Changes to a helical minibinder against minor tail protein U

Target, minor tail protein U from Pasteurellaceae (possibly one domain of it): MLIHNKIRQEVINFLSGEIEEVTYFHNGLPKILNLDDELPMIAVYLNGAEGQPVTIGNIEWEADLVILTYLPFHQGEAVLDELNEKINQAILFHDFDNFSLTADFNQSYDYEYDTENNAWVSSALTYRVRYQFQTLNHKENANV

Starting binder, 83 residues: SDPFDELVEEAREFVEEFTEAFREGRLPEEGVRQDLIRMAQSLIERAEAEIEVLERAGDHKKAEKLERLKAYLQQRLAYLRSQ

Predicted complex (target, then binder):
Amino acid sequence: MLIHNKIRQEVINFLSGEIEEVTYFHNGLPKILNLDDELPMIAVYLNGAEGQPVTIGNIEWEADLVILTYLPFHQGEAVLDELNEKINQAILFHDFDNFSLTADFNQSYDYEYDTENNAWVSSALTYRVRYQFQTLNHKENANV
Amino acid sequence: SDPFDELVEEAREFVEEFTEAFREGRLPEEGVRQDLIRMAQSLIERAEAEIEVLERAGDHKKAEKLERLKAYLQQRLAYLRSQ
């Protein structure tokens, strides 16, 4: 959905202004182990979007907004935790234009390690988000 | 003035003080930790009361924001108490 790209880009634009410790931002899931010189990185993606009709021509969607943070392996979990706290605080107070956070703040928090190459350590912050995507349910002219 | 705006502003002050107390892996002095615990407890209680007011008034967006703030404060309170 076109709205998903808007949401991901809005989050990236916001975090790039708030989180000075991170240089690289990826719209969507990053490719595995592509560039060692792209750390620290934040990637933003949406998962599990489900829609419910709320009014004529409007569908309310809910999805998981996932913020992935990758650091060099040797920096460890403590540095990730500090950075994720800063991300949480920035998101907590910000009013986004294209979506809203639900009442479930900081839905989950997971670590992952590059145990094969010891290149990176990562975390995933997951937020439940709500947004509307208007269907073209206005007076459409067939082939005009 | 507005209890919602006061709560949001005081929650921001808590966040700033919490962040400074734990900056660069530091552990806060016991007096600072206890002050943070008291701030978080007070803010949670006031947020719960204001959420009920906002929901009764039909202001669901403000109520949801206070629910998020409350959830954050509860997590940090638990962390502070585990130190």
């Amino acid at each position: 959905m076109l709205i998903h790209n808007k949401i991901r880009q809005e989050v990236i634009n916001f975090l790039s202004g708030e989180i000075e410790e991170v240089t690289y931002f990826h719209n969507g899931l990053p490719k595995i182990l592509n560039l060692d010189d792209e750390l620290p990185m934040i990637a933003v993606y949406l998962n599990g979007a489900e829609g419910q009709p709320v009014t004529i021509g409007n569908i309310e969607w809910e999805a998981d907004l996932v913020i992935l943070t990758y650091l060099p392996f040797h920096q460890g979990e403590a540095v990730l935790d500090e950075l994720n706290e800063k991300i949480n605080q920035a998101i907590l107070f910000h009013d986004f234009d294209n979506f809203s956070l639900t009442a479930d703040f900081n839905q989950s928090y997971d670590y992952e390690y590059d145990t094969e190459n010891n290149a990176w350590v990562s975390s995933a912050l997951t937020y439940r988000v709500r947004y509307q995507f208007q269907t073209l349910n206005h007076k459409e002219n067939a082939n005009v | 003035s507005d209890p919602f705006d006061e709560l949001v502003e005081e929650a921001r002050e808590f966040v700033e003080e919490f962040t400074e107390a734990f900056r660069e892996g530091r552990l806060p002095e016991e007096g600072v930790r206890q002050d943070l615990i008291r701030m978080a407890q007070s803010l949670i209680e006031r947020a719960e009361a204001e959420i009920e007011v906002l929901e009764r008034a039909g202001d669901h967006k403000k109520a949801e924001k206070l629910e998020r703030l409350k959830a954050y404060l509860q997590q940090r309170l638990a962390y502070l108490r585990s130190q």

The site on the target comprises helical residues E85, N88, Q89, L92 and F93, loop residues D95, L101, T102, A103, F105 and Q107, and R130 on a strand. The binder meets it with helices 1 and 3. All structures and binding effects described here come from prediction, and none from experiment. Each mutant is made from the current lead and compared with it, beginning with the starting binder.

The first mutant is A11Y, in binder helix 1, where alanine packs against target F93. It is far less likely to bind, by the model, and is set aside. No reliable pose emerges, perhaps because a tyrosine ring cannot fit where a methyl group sits.

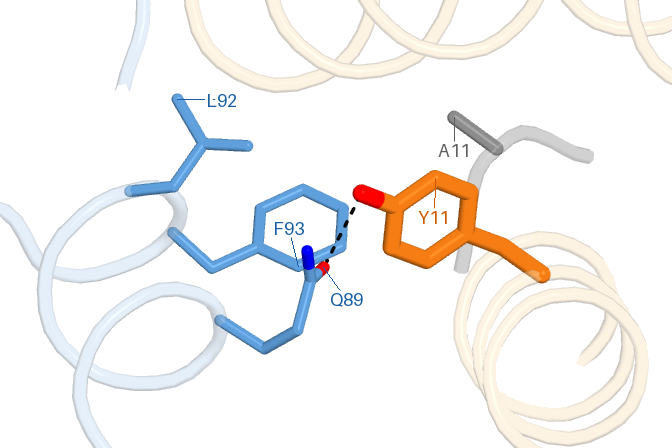
A11Y near target Q89, L92 and F93, with the old side chain gray, the new one orange and target residues blue. Here and below, any dashes link polar atoms that lie close in one sampled model; a bond that most other predictions lack is treated as absent in the text.

R12W changes the next binder residue, an arginine that also lies against target F93. This is expected to reduce affinity sharply, and the lead stays. The complex has no dependable pose; the broad, rigid indole may be hard to accommodate beside F93.

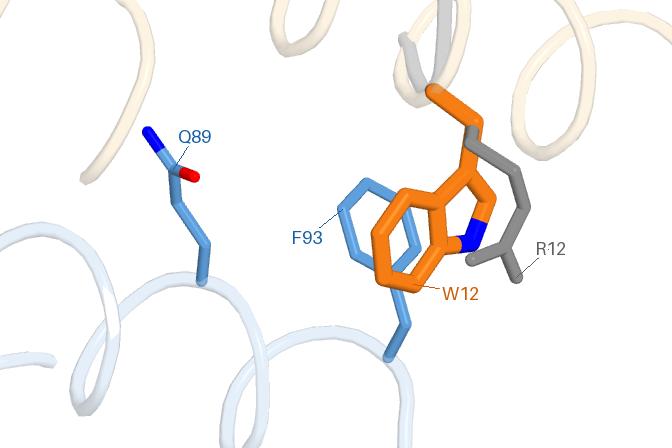
R12W laid onto the earlier design's pose, with target Q89 and F93.

V15I enlarges a helix 1 valine that touches target Q89 and F93. The mutant is less likely to bind, by the model, and is dropped. Its placement is uncertain, but the result suggests little room for even one more carbon.

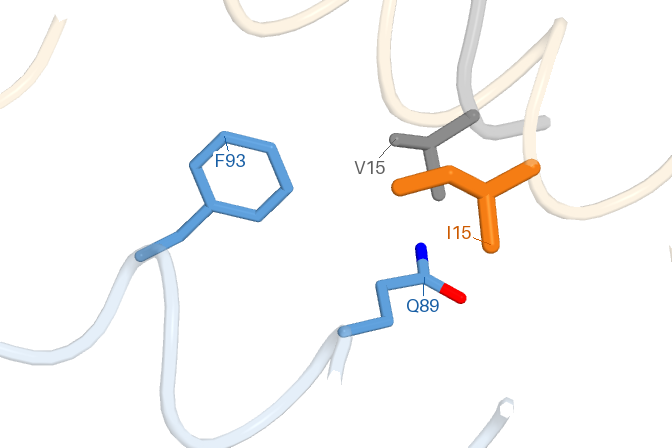
V15I with target Q89 and F93.

R12M puts methionine in place of the binder arginine resting on target F93. Affinity is expected to fall, so arginine remains. Methionine is flexible and hydrophobic, which often suits an aromatic neighbor, yet no trustworthy pose appears and the reason is unclear.

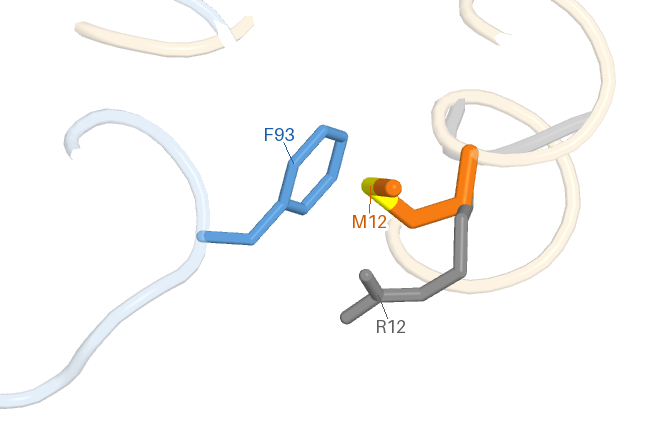
R12M laid onto the earlier design's pose, with target F93.

E64K, K65R and A71V come together in binder helix 3. E64 forms a salt bridge with target R130, K65 forms one with D95, and A71 only grazes F105. By the model, the mutant is much less likely to bind, and it is discarded. The pose is unresolved. Lysine facing R130 could be repelled, though the other changes may contribute.

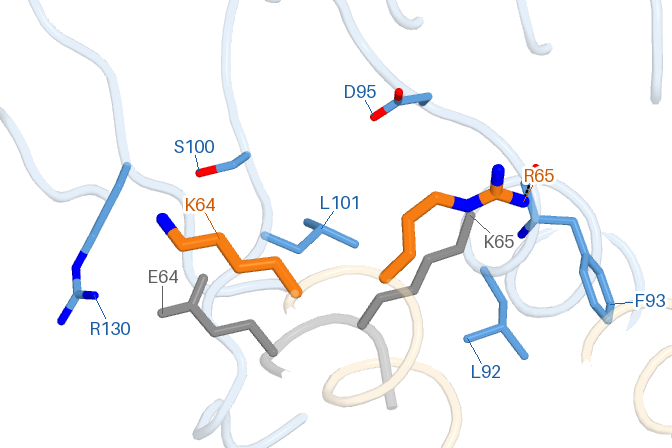
K65R and E64K with target L92, F93, D95, S100, L101 and R130.

T19N replaces the helix 1 threonine that hydrogen bonds to target Q89. The change is expected to enhance affinity, and this mutant becomes the current lead. N19 keeps the hydrogen bond. Its amide reaches farther and can both donate and accept, which may give a better fit to the glutamine.

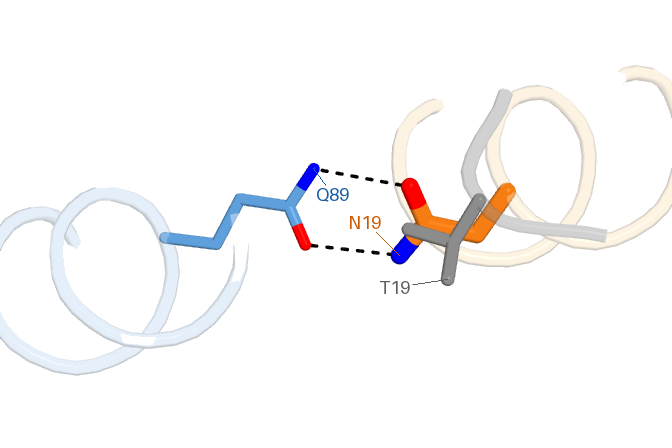
T19N with target Q89.

The next mutant combines N19R, E64D and E67R. In the lead, N19 bonds to target Q89, E64 pairs with R130, and E67 touches A103. A large drop in affinity is expected, and none of the changes is kept. R19 lies against target E85 and K86 instead of bonding to Q89, D64 merely brushes A103, and R67 still touches A103. Binder Y72 also loses its packing and hydrogen bond with Q89, and R68 leaves T102. Disruption around Q89 is a plausible cause.

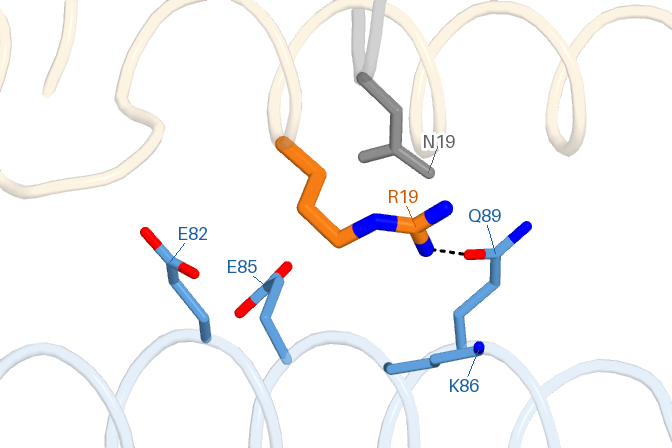
N19R with target E82, E85, K86 and Q89.

N19S, E64I and R68I alter the binder's partners for target Q89 and R130, along with an arginine that bonds to the L101 backbone and packs against L101, T102 and F105. This mutant is far less likely to bind, by the model, and is not retained. S19 still bonds to Q89, while I64 touches A103 without a salt bridge. I68 contacts L101 and T102 but loses F105, and its side chain cannot hydrogen bond. The binder's E24 backbone gains a bond to target E82, but K65 loses its bond to the F93 backbone, L69 leaves L92, and Y72 stops packing on Q89. A looser hold by helix 3 may explain the result.

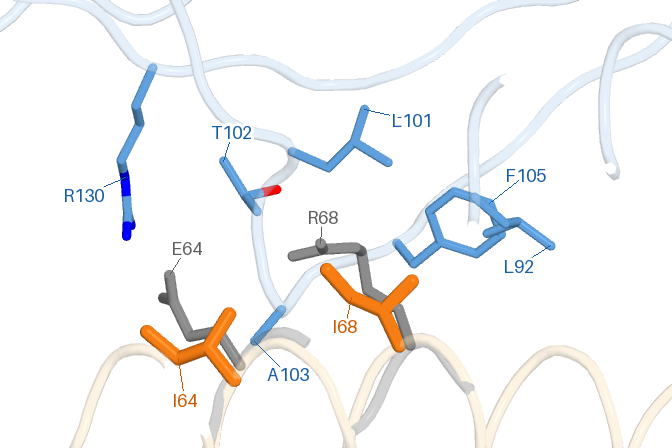
R68I and E64I with target L92, L101, T102, A103, F105 and R130.

N19H and E64H place histidines at the binder positions that engage target Q89 and R130. Together they are expected to reduce affinity greatly, leaving the lead unchanged. No convincing pose is found, so neither ring can be singled out.

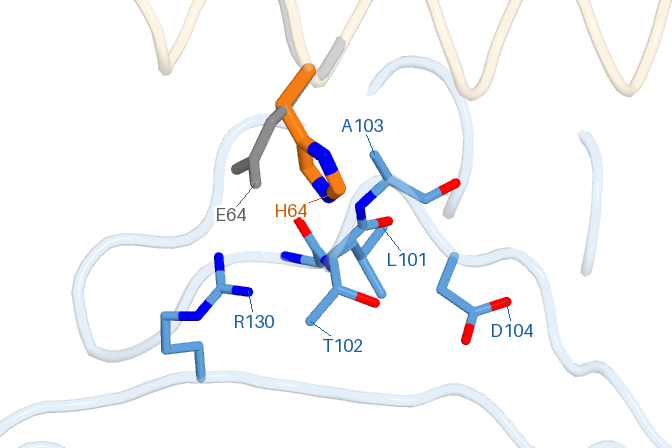
E64H laid onto the earlier design's pose, with target L101, T102, A103, D104 and R130.

N19V and R76F replace the binder asparagine bonded to target Q89 and the helix 3 arginine paired with E85. The model makes binding much less likely, and both are dropped. There is no reliable pose. Neither new side chain can hydrogen bond, so this polar end of the site may be left without partners.

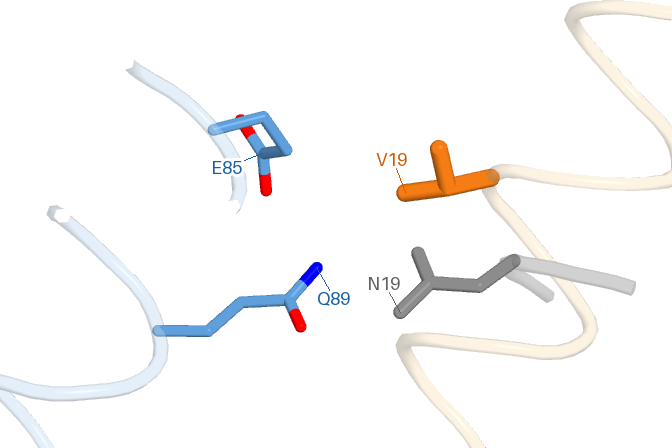
N19V with target E85 and Q89.

A11V and K65F change binder residues that both touch target F93; K65 also bonds to its backbone and pairs with D95. Affinity is expected to decline, and the lead holds. V11 and F65 both pack against F93, but the lysine's polar interactions are gone. Binder K61 takes over D95, R68 shifts from L101 and T102 to L92, and Y72 loses its bond to E85. Hydrophobic contact apparently does not make up for this rearrangement.

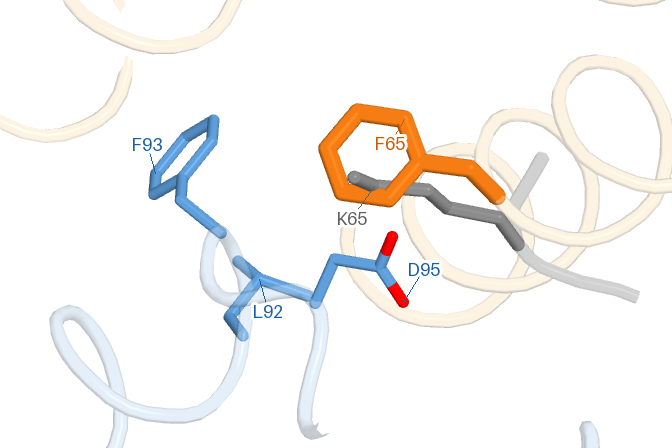
K65F with target L92, F93 and D95.

A11D, K65E and E67Q alter the binder alanine on target F93, the lysine engaging F93 and D95, and the glutamate on A103. This mutant is far less likely to bind, by the model, and is abandoned. With no dependable pose, the suspects are an acid against the F93 ring and another facing D95.

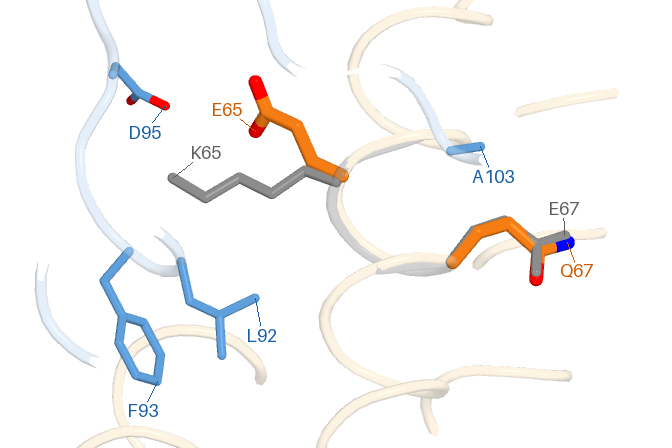
K65E and E67Q laid onto the earlier design's pose, with target L92, F93, D95 and A103.

R12L and E64M make hydrophobic replacements for the binder arginine on target F93 and the glutamate paired with R130. The expected loss of affinity is large, so neither stays. The pose is uncertain, and the two effects cannot be separated.

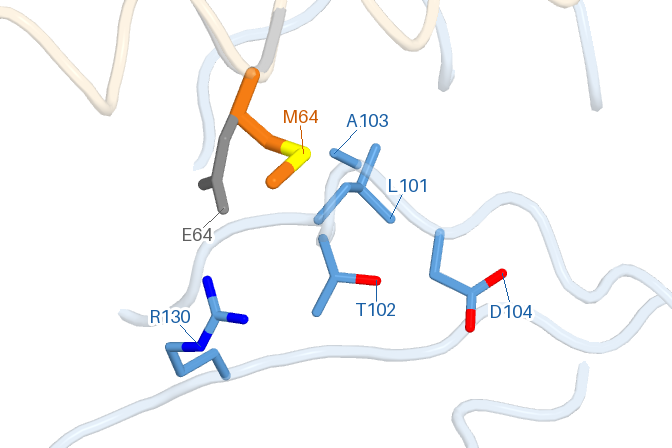
E64M laid onto the earlier design's pose, with target L101, T102, A103, D104 and R130.

R12W and E64A change those same contacts with target F93 and R130. By the model, binding is far less likely, and the lead is kept. Again no firm pose forms. R12W did comparable harm alone and could account for this.

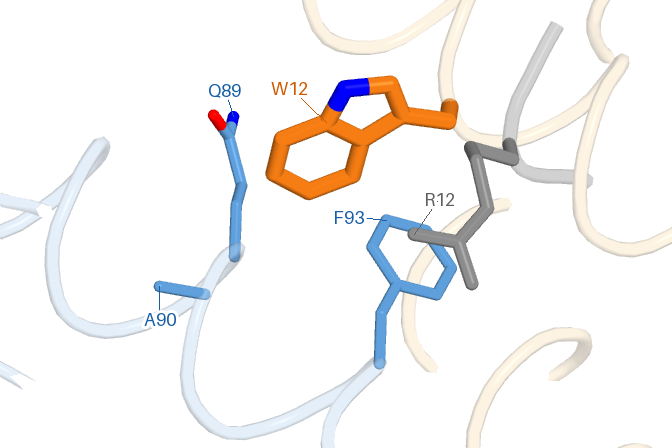
R12W with target Q89, A90 and F93.

A11D by itself replaces the binder methyl group against target F93. It is expected to reduce affinity severely and is left behind. No credible pose results, probably because burying a carboxylate against an aromatic ring costs it its water. This change could also explain the earlier mutant containing it.

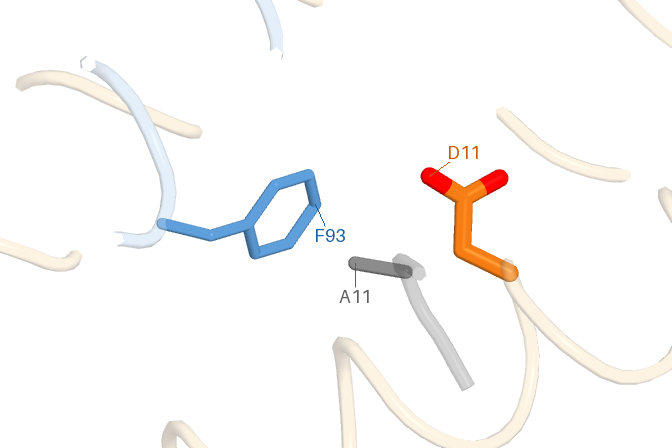
A11D laid onto the earlier design's pose, with target F93.

R12I, E64D and L69I change the binder's contacts with target F93 and R130, plus a helix 3 leucine lying on L92 and F93. Expected affinity is about the same, so the lead is not replaced. I12 and I69 preserve the packing, while D64 touches A103 and has no salt bridge. In this combination, then, both the arginine at 12 and the pairing with R130 appear dispensable. The contacts do not explain why isoleucine is tolerated at 12 when methionine alone is not.

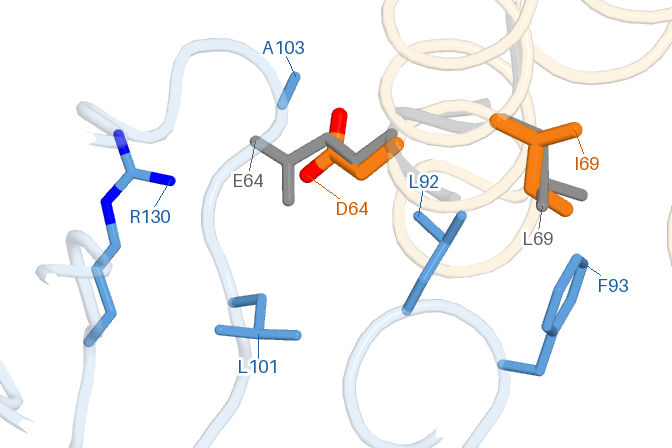
E64D and L69I with target L92, F93, L101, A103 and R130.

L27I changes a binder loop residue with no lasting target contact, and R76K changes the partner of target E85. The mutant is more likely to bind, by the model, and becomes the current lead with N19 retained. K76 keeps the salt bridge and I27 stays off the target. Lysine may fit better or the loop may settle differently, but the contacts do not tell which.

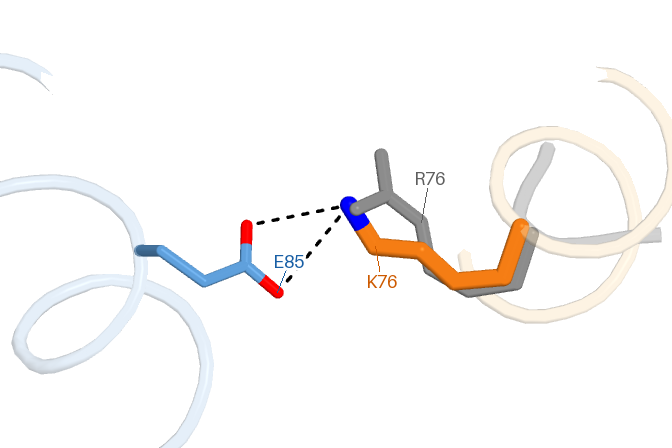
R76K with target E85.

E6R in binder helix 1 and E48N in helix 2 change residues without steady target contact, while L69I changes the leucine on target L92 and F93. The mutant is about as likely to bind, by the model, and the lead stands. R6 and N48 likewise make no steady contact, and I69 packs as leucine does, consistent with a conservative swap.

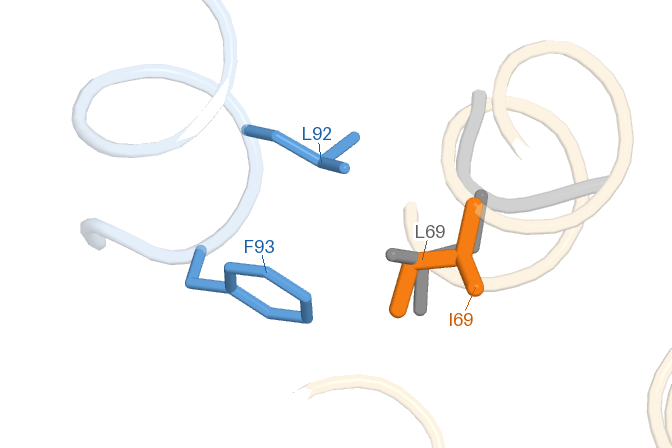
L69I with target L92 and F93.

L69I, A71H and L77A all lie in binder helix 3. In the lead, L69 touches target L92 and F93, A71 touches F105, and L77 has no regular target contact. The set is expected to enhance affinity and becomes the current lead. I69 maintains its packing, while neither H71 nor A77 steadily touches the target. These contacts do not explain the gain, and no single change can be credited.

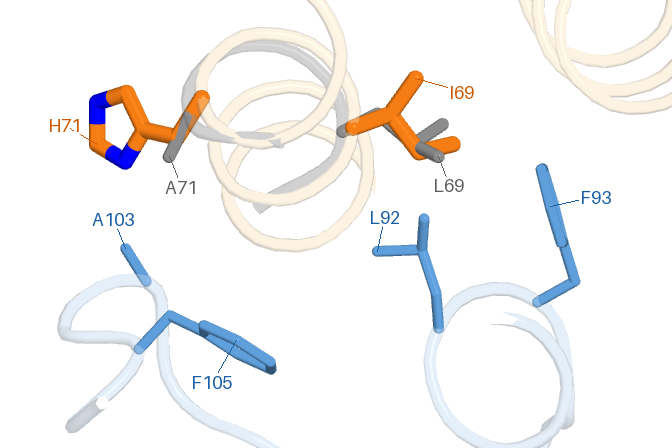
L69I and A71H with target L92, F93, A103 and F105.

This lead is the best design overall, carrying T19N, L27I, L69I, A71H, R76K and L77A. Its modelled interface is confident, and it is predicted to be far more likely to bind than the start.

Final binder: SDPFDELVEEAREFVEEFNEAFREGRIPEEGVRQDLIRMAQSLIERAEAEIEVLERAGDHKKAEKLERIKHYLQQKAAYLRSQ

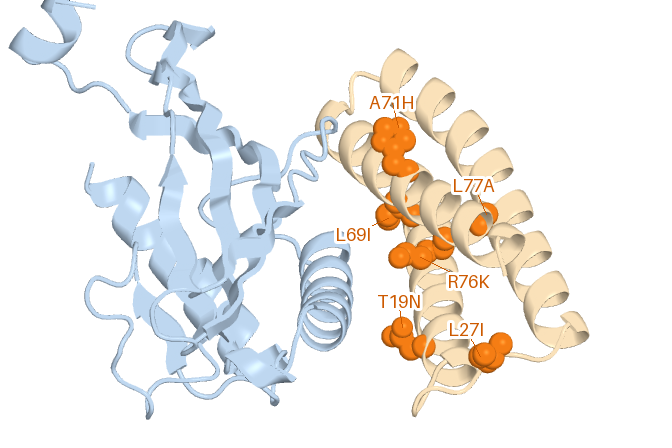
The final complex, with the target pale blue, the binder pale orange and side chains that differ from the start as orange spheres.

The predictions favor a close fit around target F93: valine at binder positions 8 and 15, alanine at 11, arginine at 12, and leucine or isoleucine at 69, which also covers L92. They disfavor tyrosine or aspartate at 11, isoleucine at 15, and tryptophan or methionine at 12, although isoleucine at 12 is tolerated in one combination.

Around that hydrophobic center, they favor polar partners: binder N19 for target Q89, Y72 for Q89 and E85, a positive residue at 76 for E85, K65 for D95 and the F93 backbone, and R68 for the L101 backbone. Binder E64 and E67 rest on target A103, and E64 pairs with R130, though that salt bridge does not appear essential. Mutants that put hydrophobic side chains at 19, 64, 65, 68 or 76, or reverse the charge at 64, 65 or 67, are all predicted to bind less well, but each carries several changes, so the case against any one is tentative.